The target is a protein from Chitinophaga cymbidii, annotated as containing an antitoxin Xre/MbcA/ParS-like toxin-binding domain. The site is a largely helical surface, with some loop residues, that mixes hydrophobic and charged side chains. The binder is a nanobody, numbered sequentially rather than by an antibody scheme. All structures and effects on binding are computed, and none has been tested experimentally.

Target sequence: MEILNHVDKRISKDQLVELKDVICLSYQEIAELLDLTDRTLYLKKSGEVFSVSVSDHLYSLAYLYSSVYRAFMNKARADKWMRRPSKAFRNKTPLALCNTNIGMLAVEEELKRLKMGIY

Starting nanobody: QVQLVESGGGLVQAGGSLRLSCAASGFTISEYETWWYRQAPGKEREWVAAIYGSGDSTWYADSVKGRFTISRDNAKNTVYLQMNSLKPEDTAVYYCNVFNVSREKNLNIYWGQGTQVTVSA

Structure prediction before any mutation:
Amino acid sequence: MEILNHVDKRISKDQLVELKDVICLSYQEIAELLDLTDRTLYLKKSGEVFSVSVSDHLYSLAYLYSSVYRAFMNKARADKWMRRPSKAFRNKTPLALCNTNIGMLAVEEELKRLKMGIY
Amino acid sequence: QVQLVESGGGLVQAGGSLRLSCAASGFTISEYETWWYRQAPGKEREWVAAIYGSGDSTWYADSVKGRFTISRDNAKNTVYLQMNSLKPEDTAVYYCNVFNVSREKNLNIYWGQGTQVTVSA
């Protein structure tokens, strides 16, 4: 029952802007992750909501960043890690992989290995 | 109605102290991670400090470690930033933010309006 209550949740333009500012992405960067144009995001009005699929993607991105922030316990180092090319990702950044759910899962798995390997 | 309100900013001489407050209404602040950011004129917004969970986990940017302390008063539903040994480069608008993502796909992000801190030489 609780799962059904959350299936259709949609994220508003305002929530996207606030998330973008928290995780330090430009409009261009977050549009690229969602497979949207800067123009599409710019033209969406305050209070308008995204589709369920775009909203789920934004939720997954937010959840991943929350996990990254908790793992590093330092926002500046966490943000830098998300933007640092890595051989584990064939010289792509973790952020570049966040355009797909599978990519975000791969980032989460690497984060888990990093937590174990650091110590 | 969900709201975060910063207060406690002002003008202070270098070496002085200020205590900023972030008062929450419409939700229980202890259930969220609370972040302090600052933005100086012409600069990008930068993270300063964070507190989450039971209030025992705190994090600080390198530039403020040892000088700033974040804390929370659950009875007042308020997070504080104690700023000591202030320097002119600490001059900025200070913002508090709460960020919470739950397994039930709740995404809660709230920003305050900001409070100005000015540190004179």

## Trial 1: F99V, S102Q, Y110Q

Together, F99V, S102Q and Y110Q make the nanobody far less likely to bind, by the model, and no reliable pose emerges. In the starting design, CDR3's Phe99 rests against the target's Val22, Ala62 and Ser66, while binder Ser102 and Tyr110 make little or no contact. Losing the ring is a plausible cause, though it is not isolated here.

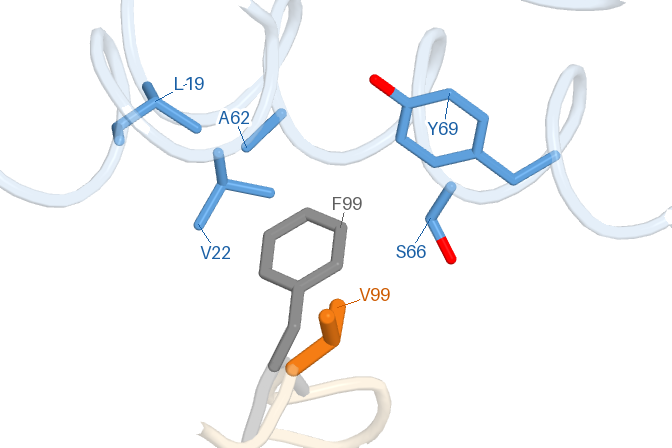
F99V overlaid on the earlier pose near target Val22, Ala62 and Ser66, with the old side chain gray, the new one orange and target residues blue. In every panel, a dashed line is a polar contact in that particular model; the text counts only contacts that most of the models share.

## Trial 2: K105R

K105R is predicted to be tolerated, ranking level with the running best. Like lysine, arginine at this CDR3 position forms a salt bridge with target Asp56 and lies against Tyr59. An added backbone hydrogen bond to Tyr59 brings no clear gain, and the edit is not kept.

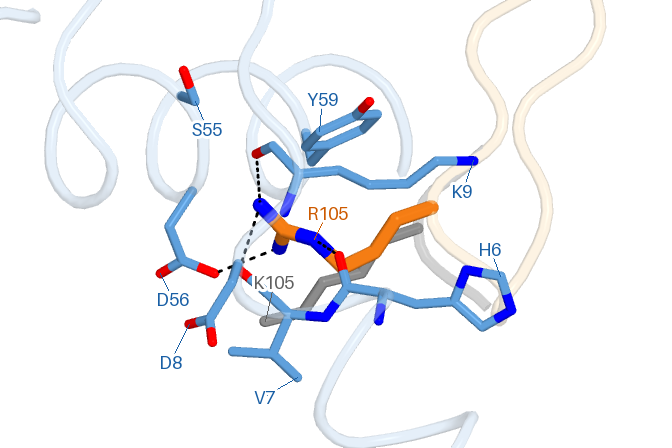
K105R with target Asp56 and Tyr59.

## Trial 3: Y52F

Y52F, in CDR2, leaves the ranking about the same and is set aside. Either ring sits against target Arg70, which suggests the tyrosine hydroxyl is dispensable.

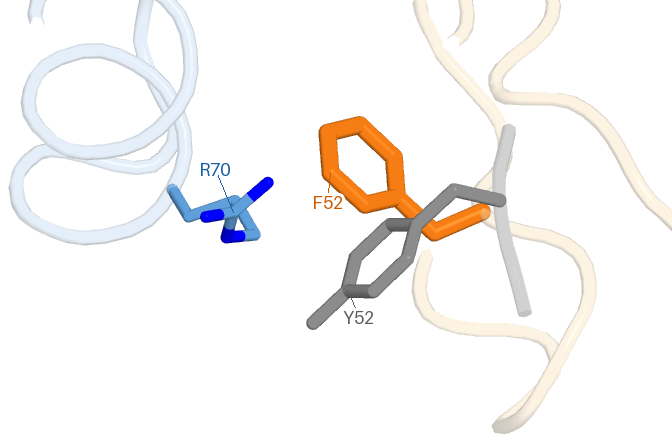
Y52F beside target Arg70.

## Trial 4: Y52S, N97Y, I109Y

The combination of Y52S, N97Y and I109Y ranks far worse, with no dependable pose. It removes the ring next to target Arg70 and adds bulk in CDR3, where Asn97 grazed target Val22 and Ile109 lay against Glu18 and Leu19. Lost packing or crowding could each be responsible.

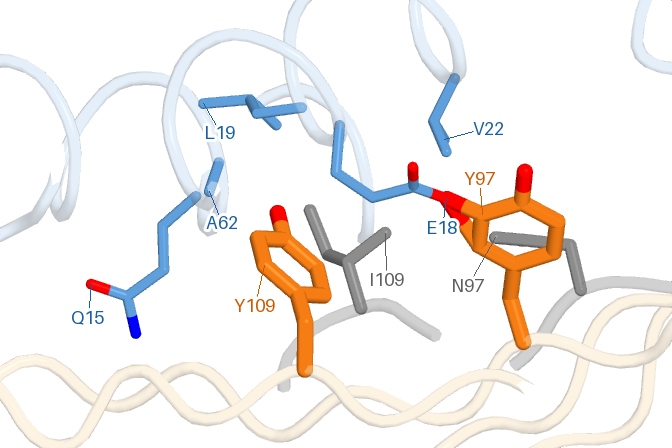
I109Y and N97Y near target Glu18, Leu19 and Val22.

## Trial 5: F99S

F99S alone is predicted to be severely damaging. The model can no longer place the nanobody with confidence. A small, polar serine probably cannot cover the patch at target Val22, Ala62 and Ser66 as phenylalanine does.

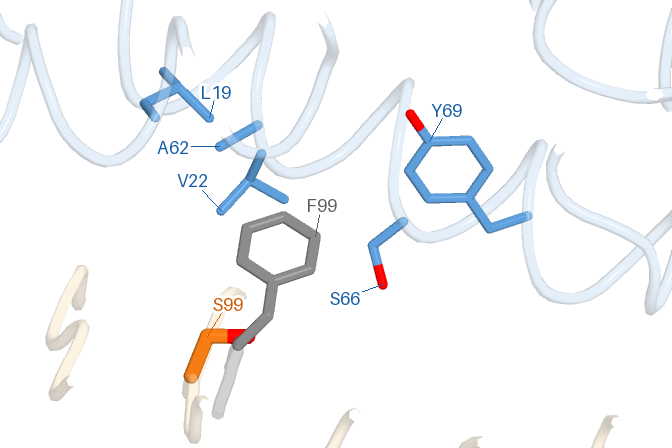
F99S with target Val22, Ala62 and Ser66.

## Trial 6: F99D

With F99D, the design again ranks far worse and lacks a trustworthy pose. Besides removing the ring, aspartate would bring a charge to a mostly nonpolar patch, where shedding its water is likely to be costly.

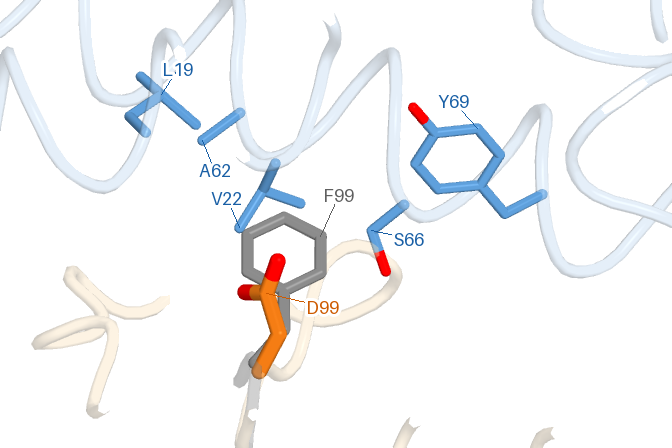
F99D overlaid on the earlier pose, near target Val22, Ala62 and Ser66.

## Trial 7: F99P

F99P is less likely to bind, by the model, though the drop is smaller than with serine or aspartate. Proline holds none of the ring's contacts steadily. Other CDR3 residues find partners, perhaps softening the loss: binder Arg103 forms a salt bridge with target Glu108, Leu107 meets target Ala62, and Asn108 hydrogen-bonds to target Gln15.

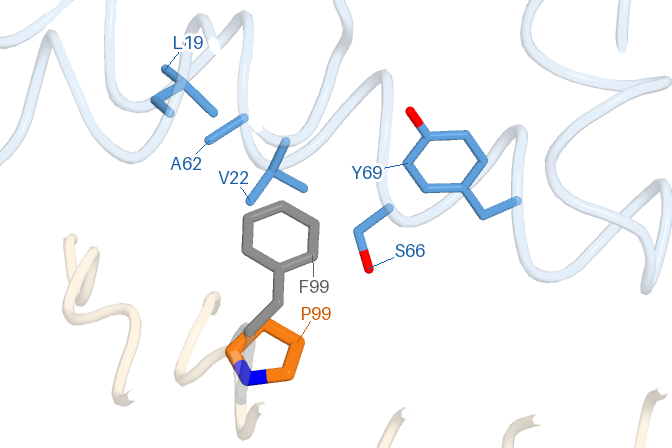
F99P with target Val22, Ala62 and Ser66.

## Trial 8: E33T, S102M, K105Y

E33T, S102M and K105Y are jointly predicted to be very damaging, leaving the pose uncertain. The nanobody gives up the charges that paired CDR1's Glu33 with target Arg70 and Lys105 with target Asp56. That may explain the result, but the share of each edit is unknown.

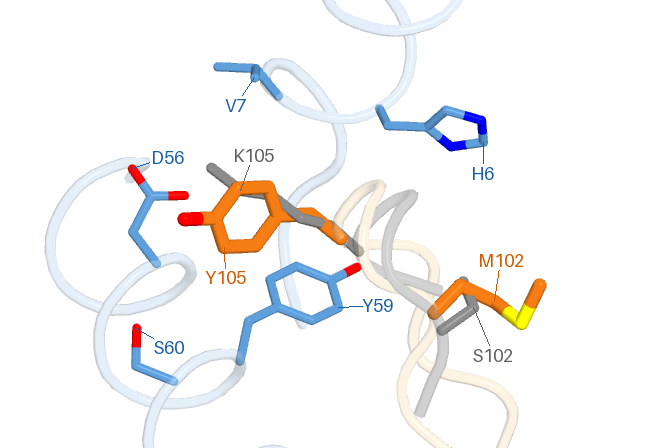
K105Y and S102M near target Asp56, Tyr59 and Ser60.

## Trial 9: N97F

N97F ranks far below the running best. The new ring presses on target Val22, which asparagine only brushed, but the pose moves. Binder Phe99 loses target Ala62, and Leu107 loses both its packing against target Ile11 and its backbone hydrogen bond to Gln15. There seems to be too little room here for an aromatic side chain.

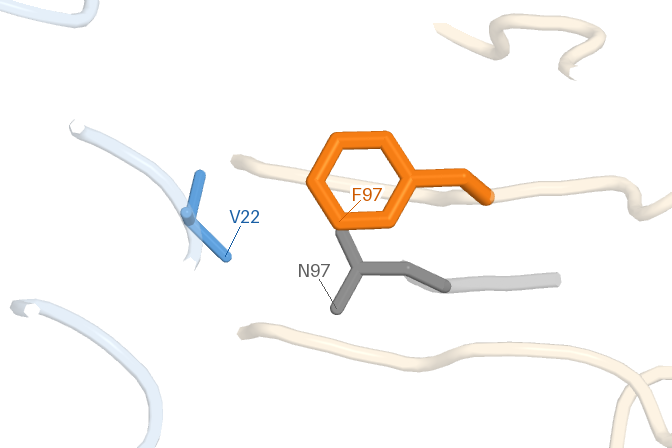
N97F beside target Val22.

## Trial 10: E104L

The model finds E104L about as likely to bind as the running best, so it is not carried forward. CDR3's Glu104 hardly reached target Lys9, whereas leucine nestles against Ile3 and His6, with a backbone hydrogen bond to His6. Binder Lys105 also gains target Val7, and Arg103 pairs with target Glu108, but Phe99 loses target Ala62. These gains and the loss may offset each other.

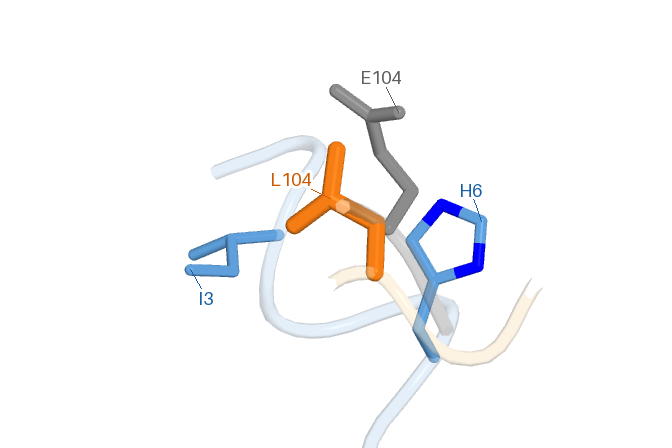
E104L with target Ile3 and His6.

## Trial 11: K105V

K105V ranks worse. Valine touches target Ile3 but gives up the salt bridge to Asp56 and the packing against Tyr59. Since arginine is tolerated, the position appears to suit a long, positively charged side chain.

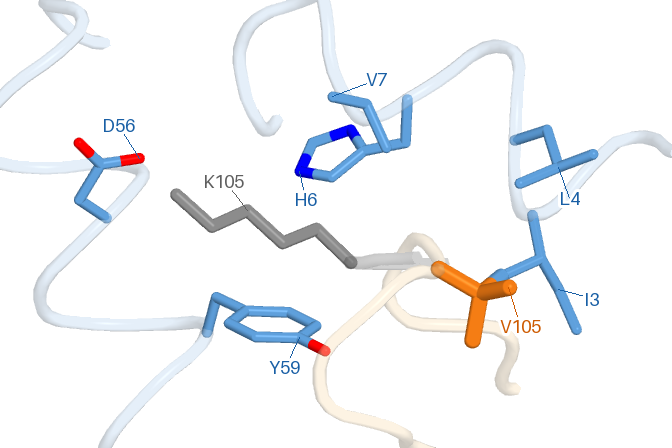
K105V with target Ile3, Asp56 and Tyr59.

## Trial 12: F99Y, S102Y, E104Q

Combining F99Y, S102Y and E104Q makes binding far less likely, by the model, and yields no convincing pose. Binder Ser102 and Glu104 had little contact to lose. A hydroxyl may fit poorly where Phe99 meets target Val22 and Ala62, but the bulky Tyr102 or the lost charge could also be at fault.

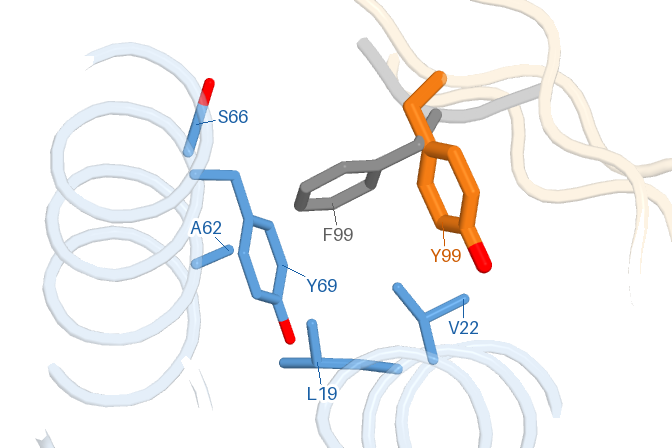
F99Y overlaid on the earlier pose, near target Val22, Ala62 and Ser66.

## Trial 13: K105R, N108F, I109V

K105R, N108F and I109V together are predicted to be advantageous, and this design becomes the running best. Arg105 keeps target Asp56 and Tyr59, while Phe108, like the asparagine before it, has no lasting contact. The smaller Val109 retains target Glu18 but not Leu19 in this model, and framework Trp111 gains backbone hydrogen bonding with Glu18. K105R alone was neutral, so the other edits or the combination presumably account for the gain.

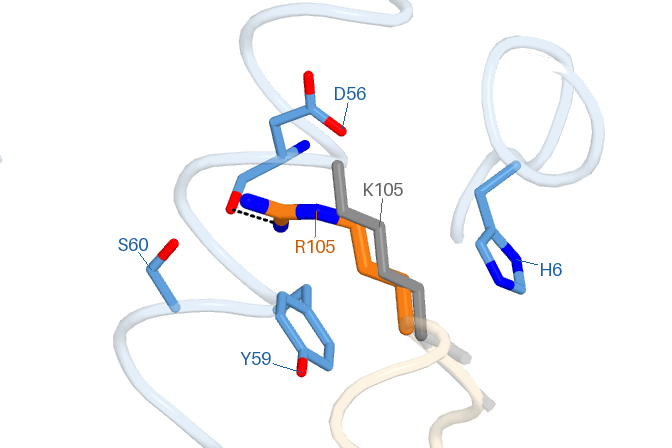
K105R with target Asp56 and Tyr59.

## Trial 14: E33D

E33D ranks better and joins the running best. Both acids form a salt bridge with target Arg70, so the contacts do not explain the improvement. The shorter aspartate may give up less flexibility in making that pair.

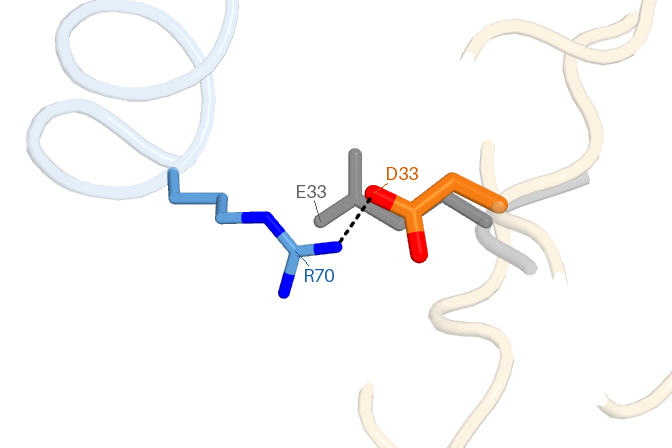
E33D beside target Arg70.

## Trial 15: T28I, G55D, S57R

T28I, G55D and S57R are predicted to be tolerated, with no real gain, and are not retained. Position 28 in CDR1 and position 55 in CDR2 make no stable contact before or after. Arg57 only skims target Met73, as serine did.

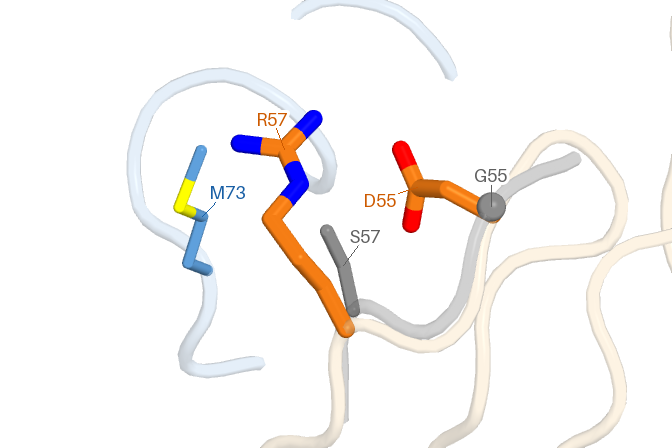
S57R and G55D near target Met73.

## Trial 16: D33S, L107H, V109D

The design with D33S, L107H and V109D ranks far worse, and its pose cannot be trusted. Serine cannot form Asp33's salt bridge with target Arg70. In the running best, binder Leu107 lies against target Leu19 and Tyr59, and Val109 is now modeled against both Glu18 and Leu19. Polar replacements probably suit this surface poorly, and Asp109 could repel Glu18, but the effects cannot be separated.

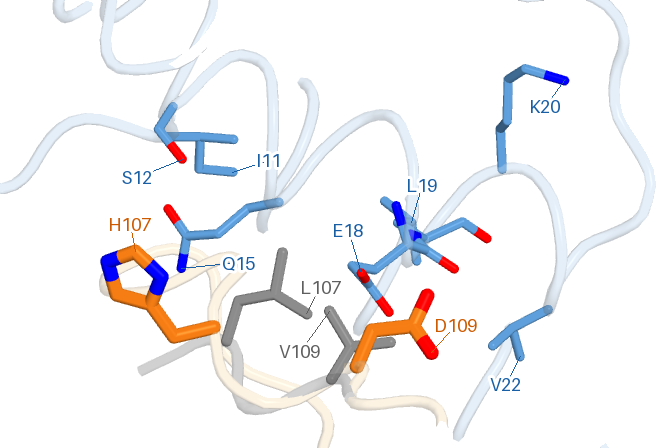
L107H and V109D overlaid on the earlier pose, near target Gln15, Glu18 and Leu19.

## Trial 17: D56G

D56G, in the binder's CDR2, makes no appreciable difference to the ranking and is not kept. Neither residue engages the target consistently. Elsewhere, binder Tyr52 gains a hydrogen bond to the backbone of target Tyr69, while Val109 loses target Leu19.

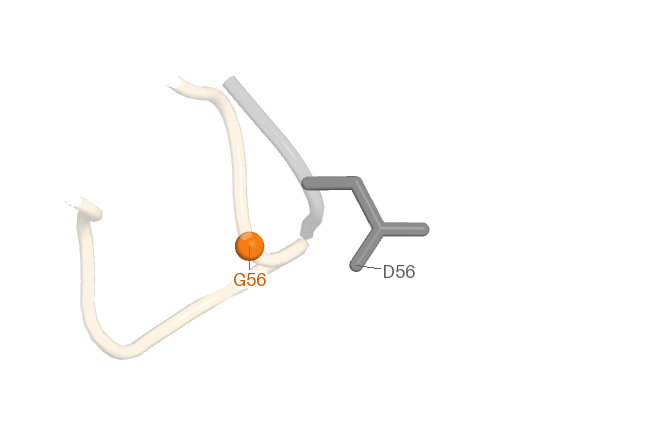
D56G, with no target residue close enough to be drawn.

## The overall best design

The best design comes from trial 14 and carries E33D, K105R, N108F and I109V. It ranks far better than the start, and its interface is predicted with confidence.

Final nanobody: QVQLVESGGGLVQAGGSLRLSCAASGFTISEYDTWWYRQAPGKEREWVAAIYGSGDSTWYADSVKGRFTISRDNAKNTVYLQMNSLKPEDTAVYYCNVFNVSRERNLFVYWGQGTQVTVSA

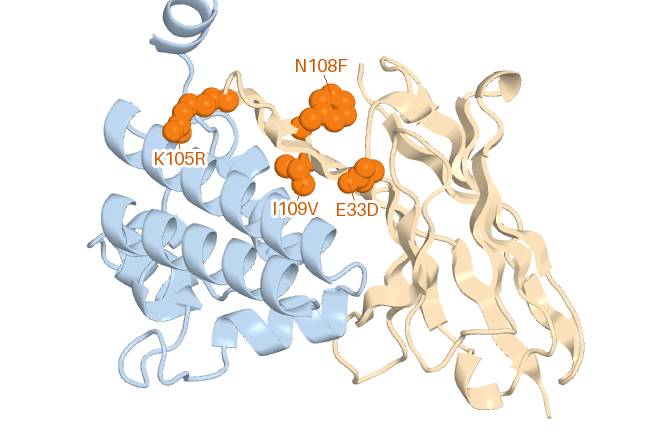
The final complex, with the target pale blue, the binder pale orange and the side chains that differ from the start as orange spheres.

## What the target wants

The predictions favor phenylalanine at binder position 99, which in the final model covers target Leu19, Val22, Ala62, Ser66 and Tyr69. Every variant replacing it ranks worse. Binder Val101, Leu107, Val109 and Trp111 extend this nonpolar packing across the neighboring helical surface.

Target Arg70 appears to want an acid at binder position 33, preferably aspartate, and a ring at 52, either tyrosine or phenylalanine. Position 105 does best with lysine or arginine beside target Tyr59, although the salt bridge to target Asp56 is absent from the final model. Binder Trp35, Tyr37, Trp47 and Trp59 supply aromatic contacts around target Tyr69, Met73, Asn74 and Lys75, and framework Asp62 pairs with target Arg77, but no trial tests them.

The predictions argue against small or charged residues at binder position 99, an aromatic at 97 and valine at 105. Removing the acid at 33 or making 107 and 109 polar also looks risky, though that evidence comes only from combined edits.